The site on this target, MDMPI (mycothiol maleylpyruvate isomerase) from Pseudonocardiaceae, poses a mixed chemical problem. Leucines and a histidine sit on strands beside a loop where prolines and a phenylalanine are interspersed with glutamates, so a binder has to cover greasy surface while accommodating negative charge. The binder here is a 112-residue nanobody. All structures and binding effects below are model predictions, and experiments might show something different.

Target sequence: MRAGEAPREWERLLEWWEQQRAALRAVFDRGPGAPTRLPFSSYPPVVASWARRQAHEAAIHRVDAELALGVETVTFDPAFAADGIDELLMLLVHRRSGWSEFSADGTVLVHAEDAGRLWSVRLAPGSAPQLAEEPFEPDVTIEGSADAVYRAVWRRPSEAKITGEVALLEPLAAP

Starting nanobody: EVQLVESGGGLVQAGGSLRLSCVASGITLSGRMNAWYRQPPGNERDWVATILGSTTQEADSVKGRFTVSRDNAKNTLYLQMNSLEPEDTATYYCWDKEAKIWGQGTLVTVSS

A model of the two together, with the target as the first chain:
Amino acid sequence: MRAGEAPREWERLLEWWEQQRAALRAVFDRGPGAPTRLPFSSYPPVVASWARRQAHEAAIHRVDAELALGVETVTFDPAFAADGIDELLMLLVHRRSGWSEFSADGTVLVHAEDAGRLWSVRLAPGSAPQLAEEPFEPDVTIEGSADAVYRAVWRRPSEAKITGEVALLEPLAAP
Amino acid sequence: EVQLVESGGGLVQAGGSLRLSCVASGITLSGRMNAWYRQPPGNERDWVATILGSTTQEADSVKGRFTVSRDNAKNTLYLQMNSLEPEDTATYYCWDKEAKIWGQGTLVTVSS
């Protein structure tokens, strides 16, 4: 592998990864169903929620580190990427407050083709995004491989196809 | 002119199976978002299942019992209904979301 950067930047990346690994191991050592004091009302207050949150933070920060180093970024497998999309849309965005300041009004369809997954999100002024079981006609669509869609919802460079009213995606940004 | 025509409804006993068909004309279903809905007697229309590309999604109330599929060569949408219950009694409608059209419906009656 060609690292185009100084060894100290690589050492910092490796240290960061080790820190993420240690945090995840500590969470698993308590068991996935063990109670925890998560500050997020949108997540079940168990260790598995913390592990899920940390896994996707580590994954996205890995992409950031790879971009900074100028190397090819990882391609995430469809199941992992789809779980990351789901975690963001179902749980993470709901940590945000101040929904009264958002005026978005419309519908978003997120399609991870190789994972066979669809997410339908209703946006109403002053309200948090609401996932719907029933798909609807979208005002904006994000679609492609699960890996590409995962990167796109996290606002990283992506080959995902976004069509329609892109401005409607603002409420779905990670807090 | 765009048309969706449902067929395959009828009377069936609880626990039985039925396969509904929806033949499209005037549009090509391949790659489009298509769905099945149902309207129980005296109630509002409920979403049953959707297909987009090769991705399918079924409502929780029918998951594991109903399967949506599409035969692109025949331009036909299907709903395979297994383990039918009296609560599944409804008129079933085919929907194309892009053209915003409904079929005329096919009645399914599930007797106990």

Numbering is sequential along each chain, with no antibody scheme. Residues mentioned with numbers up to 100 are the nanobody's, and higher ones are the target's. Each step is compared with the baseline, the best design so far.

## Step 1: Leu52Gln and Ala59Glu

This pair of CDR2 mutations is expected to hurt badly. In the baseline, Leu52 rests against the target's His111 and Ala59 just grazes Glu133. The variant cannot be placed reliably on the target. Lost hydrophobic contact or a new acid near Glu133 could be responsible, and the pair is dropped.

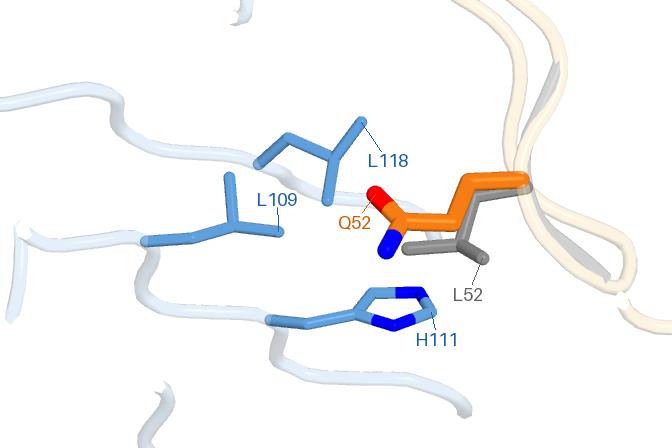
Leu52Gln laid onto the earlier pose near Leu109, His111 and Leu118, with the old side chain gray, the new one orange and target residues blue. Throughout, dashed lines are the polar contacts of just the one model drawn; the text follows the consensus of the predictions, so the two can differ.

## Step 2: Met33Ile

Met33Ile, in CDR1, is predicted to be strongly deleterious. Methionine bridges the target's Leu109 and Pro135, whereas the shorter, branched isoleucine yields no trustworthy pose. This baseline may depend on methionine's reach, and Met33 stays.

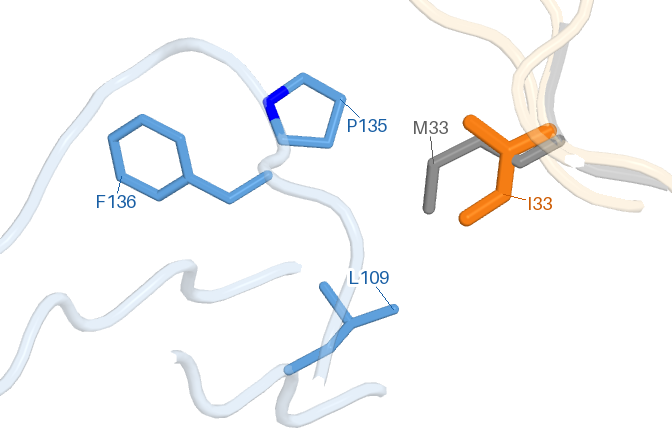
Met33Ile with the target's Leu109, Pro135 and Phe136.

## Step 3: Gly53Tyr

Gly53Tyr, in CDR2, is expected to hurt a great deal. Gly53 makes no lasting target contact, and the variant's pose is uncertain, so contacts offer no explanation. The loop may need glycine's flexibility or lack room for a ring. Glycine is retained.

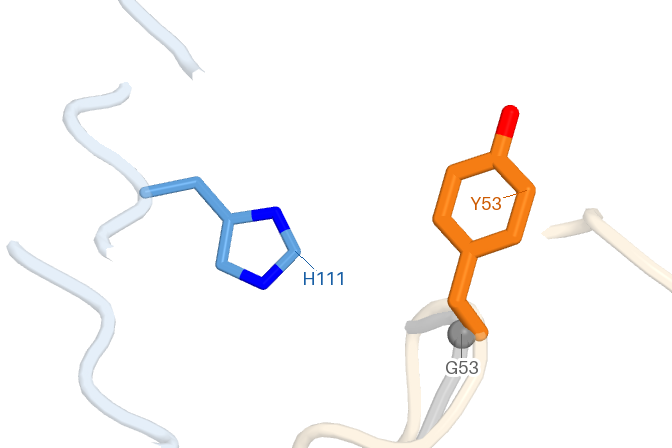
Gly53Tyr with the target's His111.

## Step 4: Leu52Tyr

Leu52Tyr is predicted to be neutral. Leucine touches only His111, while tyrosine also lies against Leu109 and Leu118 and hydrogen-bonds to Glu143. The extra contacts bring no clear advantage here, so the baseline is unchanged.

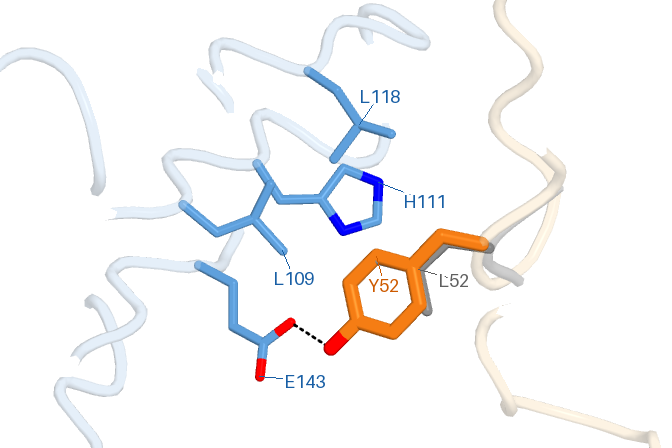
Leu52Tyr with the target's Leu109, His111, Leu118 and Glu143.

## Step 5: Leu52Tyr and Lys97Ala

Together, Leu52Tyr and the CDR3 mutation Lys97Ala are expected to help. Tyr52 makes the same contacts as in step 4. Lys97 leans on the target's Phe136, whereas alanine only brushes Glu137. The nanobody's Trp95 now meets Pro135, although Tyr37 loses its packing on Glu134 and Asp60 its backbone hydrogen bond to Glu133.

Since tyrosine alone is neutral, Lys97Ala appears to make the difference, at least alongside Tyr52. Trimming the lysine may let CDR3 settle closer to the target loop. Both mutations enter the baseline.

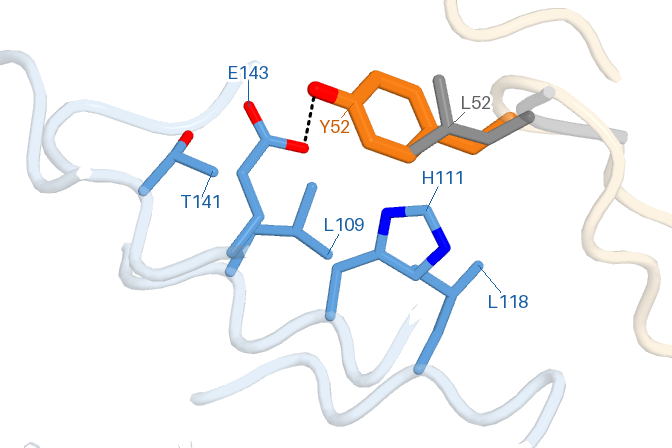
Leu52Tyr with the target's Leu109, His111, Leu118, Thr141 and Glu143.

## Step 6: Ala35Pro

Ala35Pro, at the end of CDR1, is predicted to be deleterious. Alanine's slight touch on Pro135 disappears, as does Trp95's contact there. Met33 picks up Phe136, and Tyr37 and Asp60 recover what they lost in step 5, but this does not compensate. Proline may distort the backbone, so Ala35 remains.

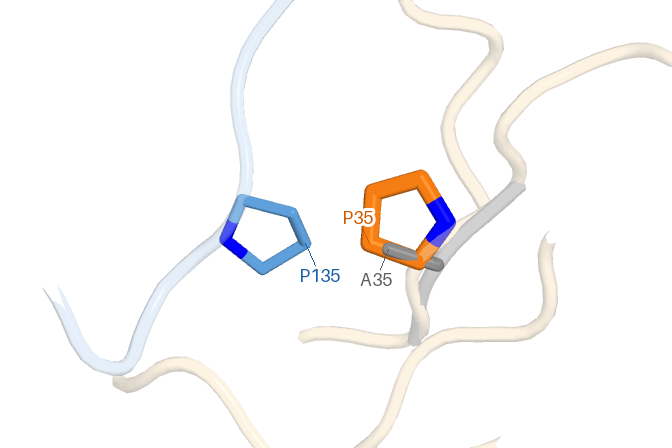
Ala35Pro with the target's Pro135.

## Step 7: Glu98Lys

Reversing a CDR3 charge with Glu98Lys is predicted to be beneficial. Glutamate hardly reaches the target's Glu137, while lysine packs against it, and Ala97 now does too. No salt bridge is modelled for Lys98, but replacing an acid with a base plausibly eases the approach to this acidic loop. Lys98 joins the baseline.

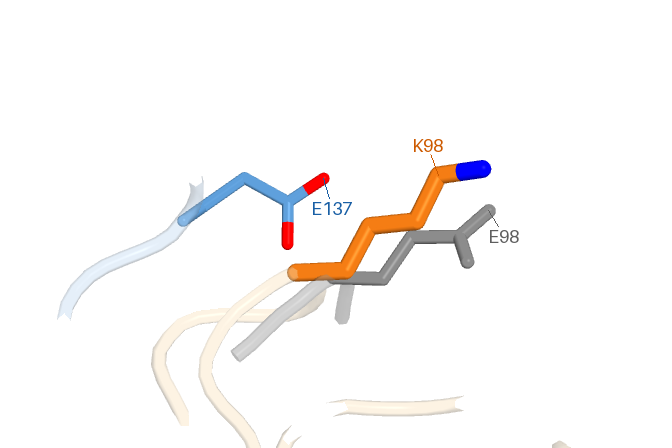
Glu98Lys with the target's Glu137.

## Step 8: Thr50Ile and Tyr52Ser

These CDR2 mutations are expected to hurt severely. Thr50 sits against Pro135 and Tyr52 covers Leu109, His111 and Leu118, but the variant has no dependable pose. Serine is probably too small to cover the strands, though isoleucine could also crowd Pro135. Neither is kept.

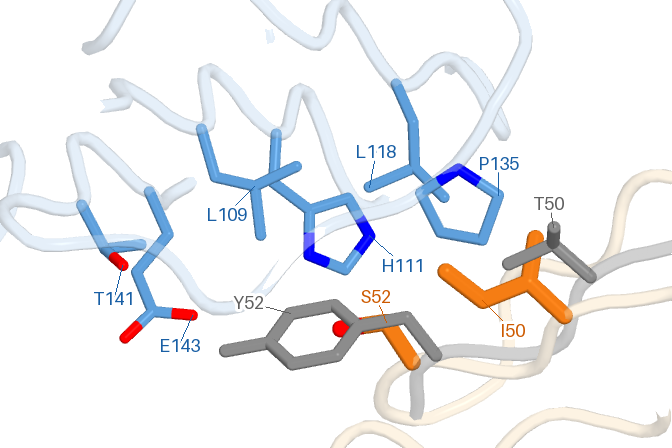
Tyr52Ser and Thr50Ile with the target's Leu109, His111, Leu118, Pro135, Thr141 and Glu143.

## Step 9: Lys98Asn

Lys98Asn is predicted to be deleterious. Shorter and uncharged, asparagine fails to hold lysine's contact with Glu137. Ala97 also leaves Glu137, Trp95 leaves Pro135, and Gln57 stops packing on Leu118, suggesting that the lysine steadies more than its own spot. It stays.

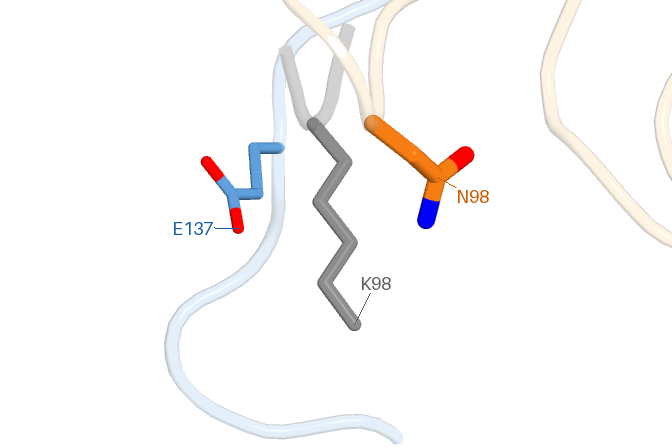
Lys98Asn with the target's Glu137.

## Step 10: Met33Ile

On the current baseline, Met33Ile is expected to help. Isoleucine gives up methionine's contact with Leu109, keeps Pro135 and adds Pro138, a natural fit for a compact hydrophobic side chain. It is carried forward.

The same mutation fares very poorly in step 2, before Tyr52, Ala97 and Lys98 arrive. Perhaps Tyr52 now covers Leu109 and frees position 33 for the prolines, though the CDR3 changes may also matter.

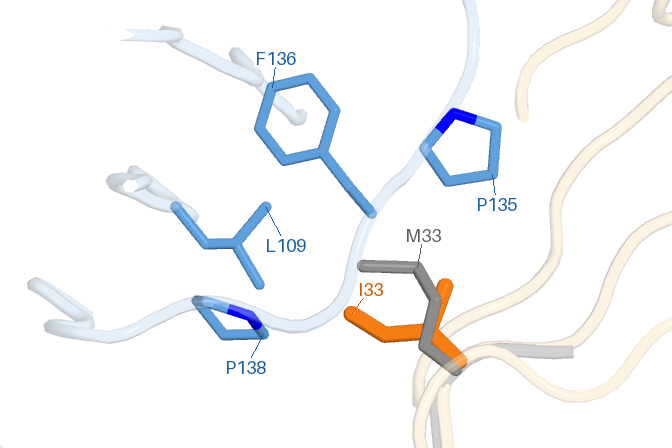
Met33Ile with the target's Leu109, Pro135, Phe136 and Pro138.

## Step 11: Ile33Tyr

Ile33Tyr is predicted to be highly deleterious. Tyrosine keeps both prolines, adds Leu109 and Phe136, and hydrogen-bonds to the target's Ser120. However, Tyr37 loses its hydrogen bond to Glu134 and Lys98 comes away from Glu137. The ring may gain its contacts by displacing the rest of the interface, and Ile33 is retained.

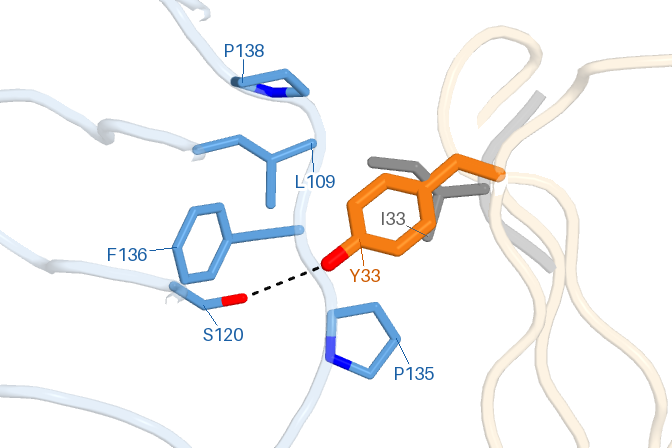
Ile33Tyr with the target's Leu109, Ser120, Pro135, Phe136 and Pro138.

## Step 12: Ala97Trp

Ala97Trp is expected to hurt. Alanine touches just Glu137, whereas tryptophan also lies on Phe136 and hydrogen-bonds to the Pro135 backbone. Gln57 gains Pro135, but Ile33 loses both prolines and Trp95 loses Pro135. As with lysine earlier, a large side chain here seems to obstruct its neighbours. Alanine stays.

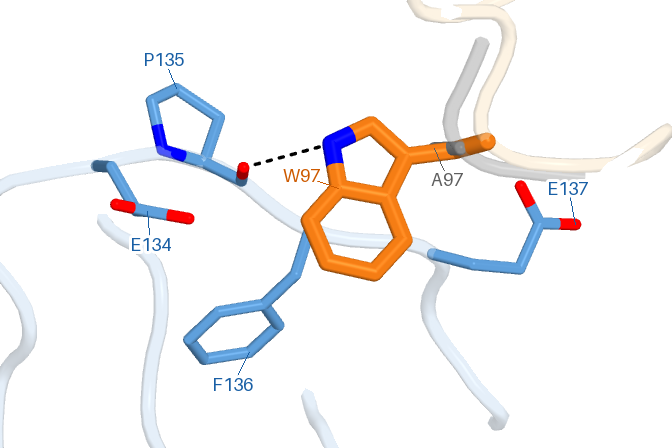
Ala97Trp with the target's Glu134, Pro135, Phe136 and Glu137.

## Step 13: Lys98Asn

With Ile33 in place, Lys98Asn is predicted to be strongly deleterious. Asparagine only skims Glu137, and Ala97 again loses its contact there. The contacts do not explain why the penalty is larger than in step 9, but both backgrounds favor keeping lysine.

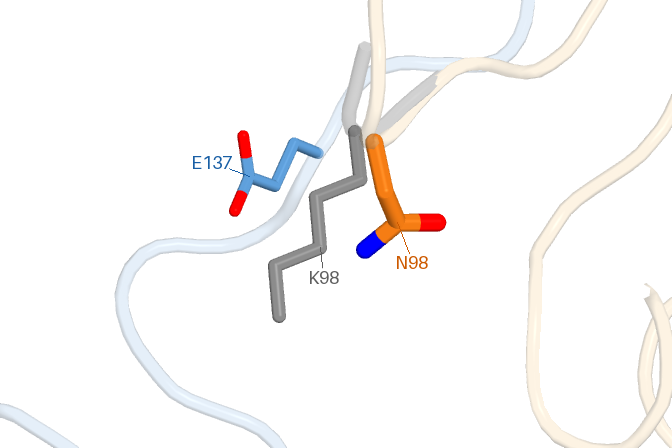
Lys98Asn with the target's Glu137.

## Step 14: Ile33Asn and Trp95Val

Combining Ile33Asn in CDR1 with Trp95Val in CDR3 is expected to hurt greatly. Asparagine trades isoleucine's proline packing for glancing contact with Pro135, Phe136 and Glu137, and valine does not maintain tryptophan's contact with Pro135. Gln57's packing on Leu118 and Ala97's on Glu137 also go, while Asp60 regains its backbone bond to Glu133. Stripping the hydrophobic cover from the prolines is the likely cost, but the blame cannot be divided. Both are discarded.

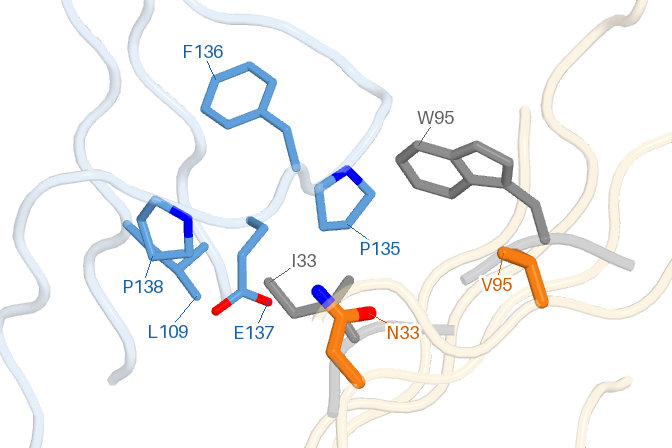
Ile33Asn and Trp95Val with the target's Leu109, Pro135, Phe136, Glu137 and Pro138.

## Step 15: Tyr52Gln

Tyr52Gln is predicted to be markedly deleterious. Glutamine still touches His111 and Leu118 but loses Leu109 and the hydrogen bond to Glu143. Although neutral on arrival, tyrosine now seems important, perhaps because Ile33 no longer covers Leu109. The baseline keeps it.

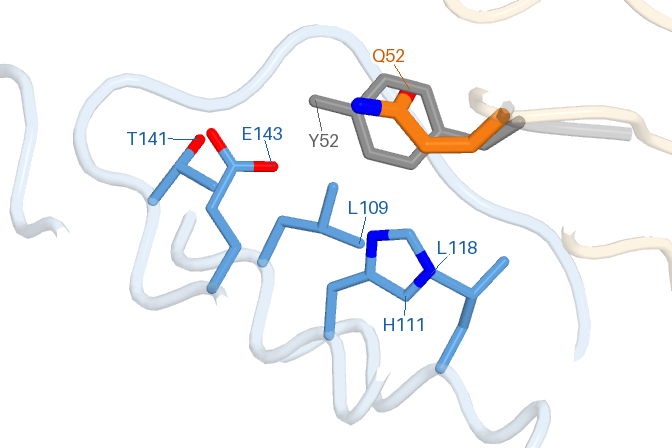
Tyr52Gln with the target's Leu109, His111, Leu118, Thr141 and Glu143.

## Step 16: Tyr52Leu and Lys98Glu

Restoring these two starting residues is expected to hurt substantially. Leucine holds His111 and Leu118 but gives up Leu109 and Glu143. Glu98 still packs on Glu137, now placing like charges together, and Ile33 loses Pro138. Reduced coverage and repulsion could both contribute, and neither reversion is kept.

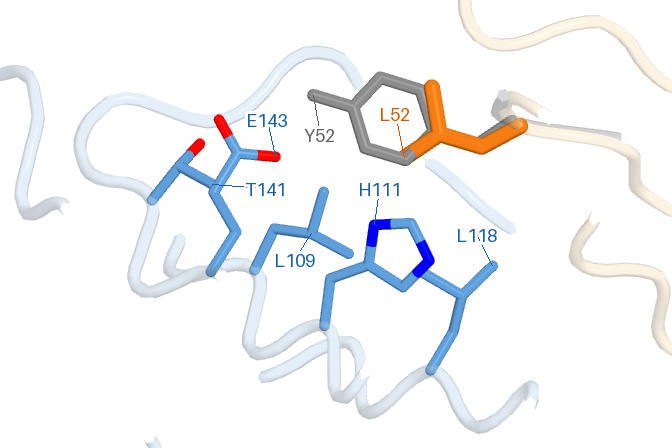
Tyr52Leu with the target's Leu109, His111, Leu118, Thr141 and Glu143.

## What the target wants

The best design is the one from step 10, carrying Met33Ile, Leu52Tyr, Lys97Ala and Glu98Lys. It is predicted to bind far better than the start, with a confidently modelled interface.

Final nanobody: EVQLVESGGGLVQAGGSLRLSCVASGITLSGRINAWYRQPPGNERDWVATIYGSTTQEADSVKGRFTVSRDNAKNTLYLQMNSLEPEDTATYYCWDAKAKIWGQGTLVTVSS

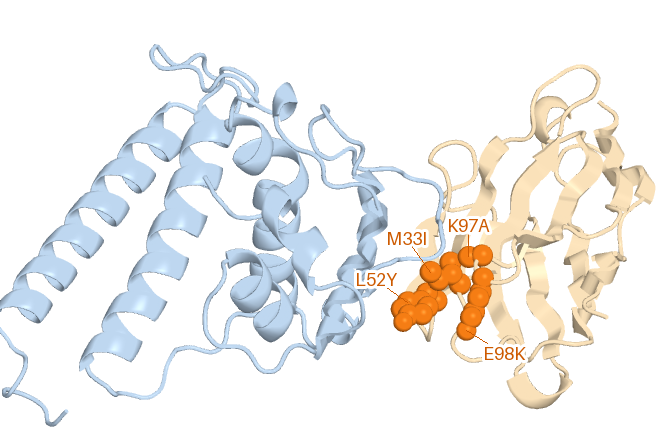
The final complex, with the target pale blue, the nanobody pale orange and side chains that differ from the start as orange spheres.

On the target's strands, the predictions favor tyrosine at nanobody position 52, its ring spanning Leu109, His111 and Leu118 and its hydroxyl reaching Glu143. Beside it, Thr55 hydrogen-bonds to His111 and Gln57 to the Leu118 backbone, though neither is varied here.

On the target's loop, they favor compact, hydrophobic isoleucine at 33 once the other three mutations are present, a small residue at 97, and a long, positive lysine at 98 beside Glu137. Trp47, Thr50 and Trp95 complete the cover around Pro135, and Tyr37 hydrogen-bonds to Glu134, but none of these is tested alone.

The predictions argue against large rings at 33, 53 and 97, proline at 35, glutamine in place of Tyr52, and asparagine or an acid at 98. Above all, they disfavor bulk that wins contacts for one side chain while pulling its neighbours off the target's loop.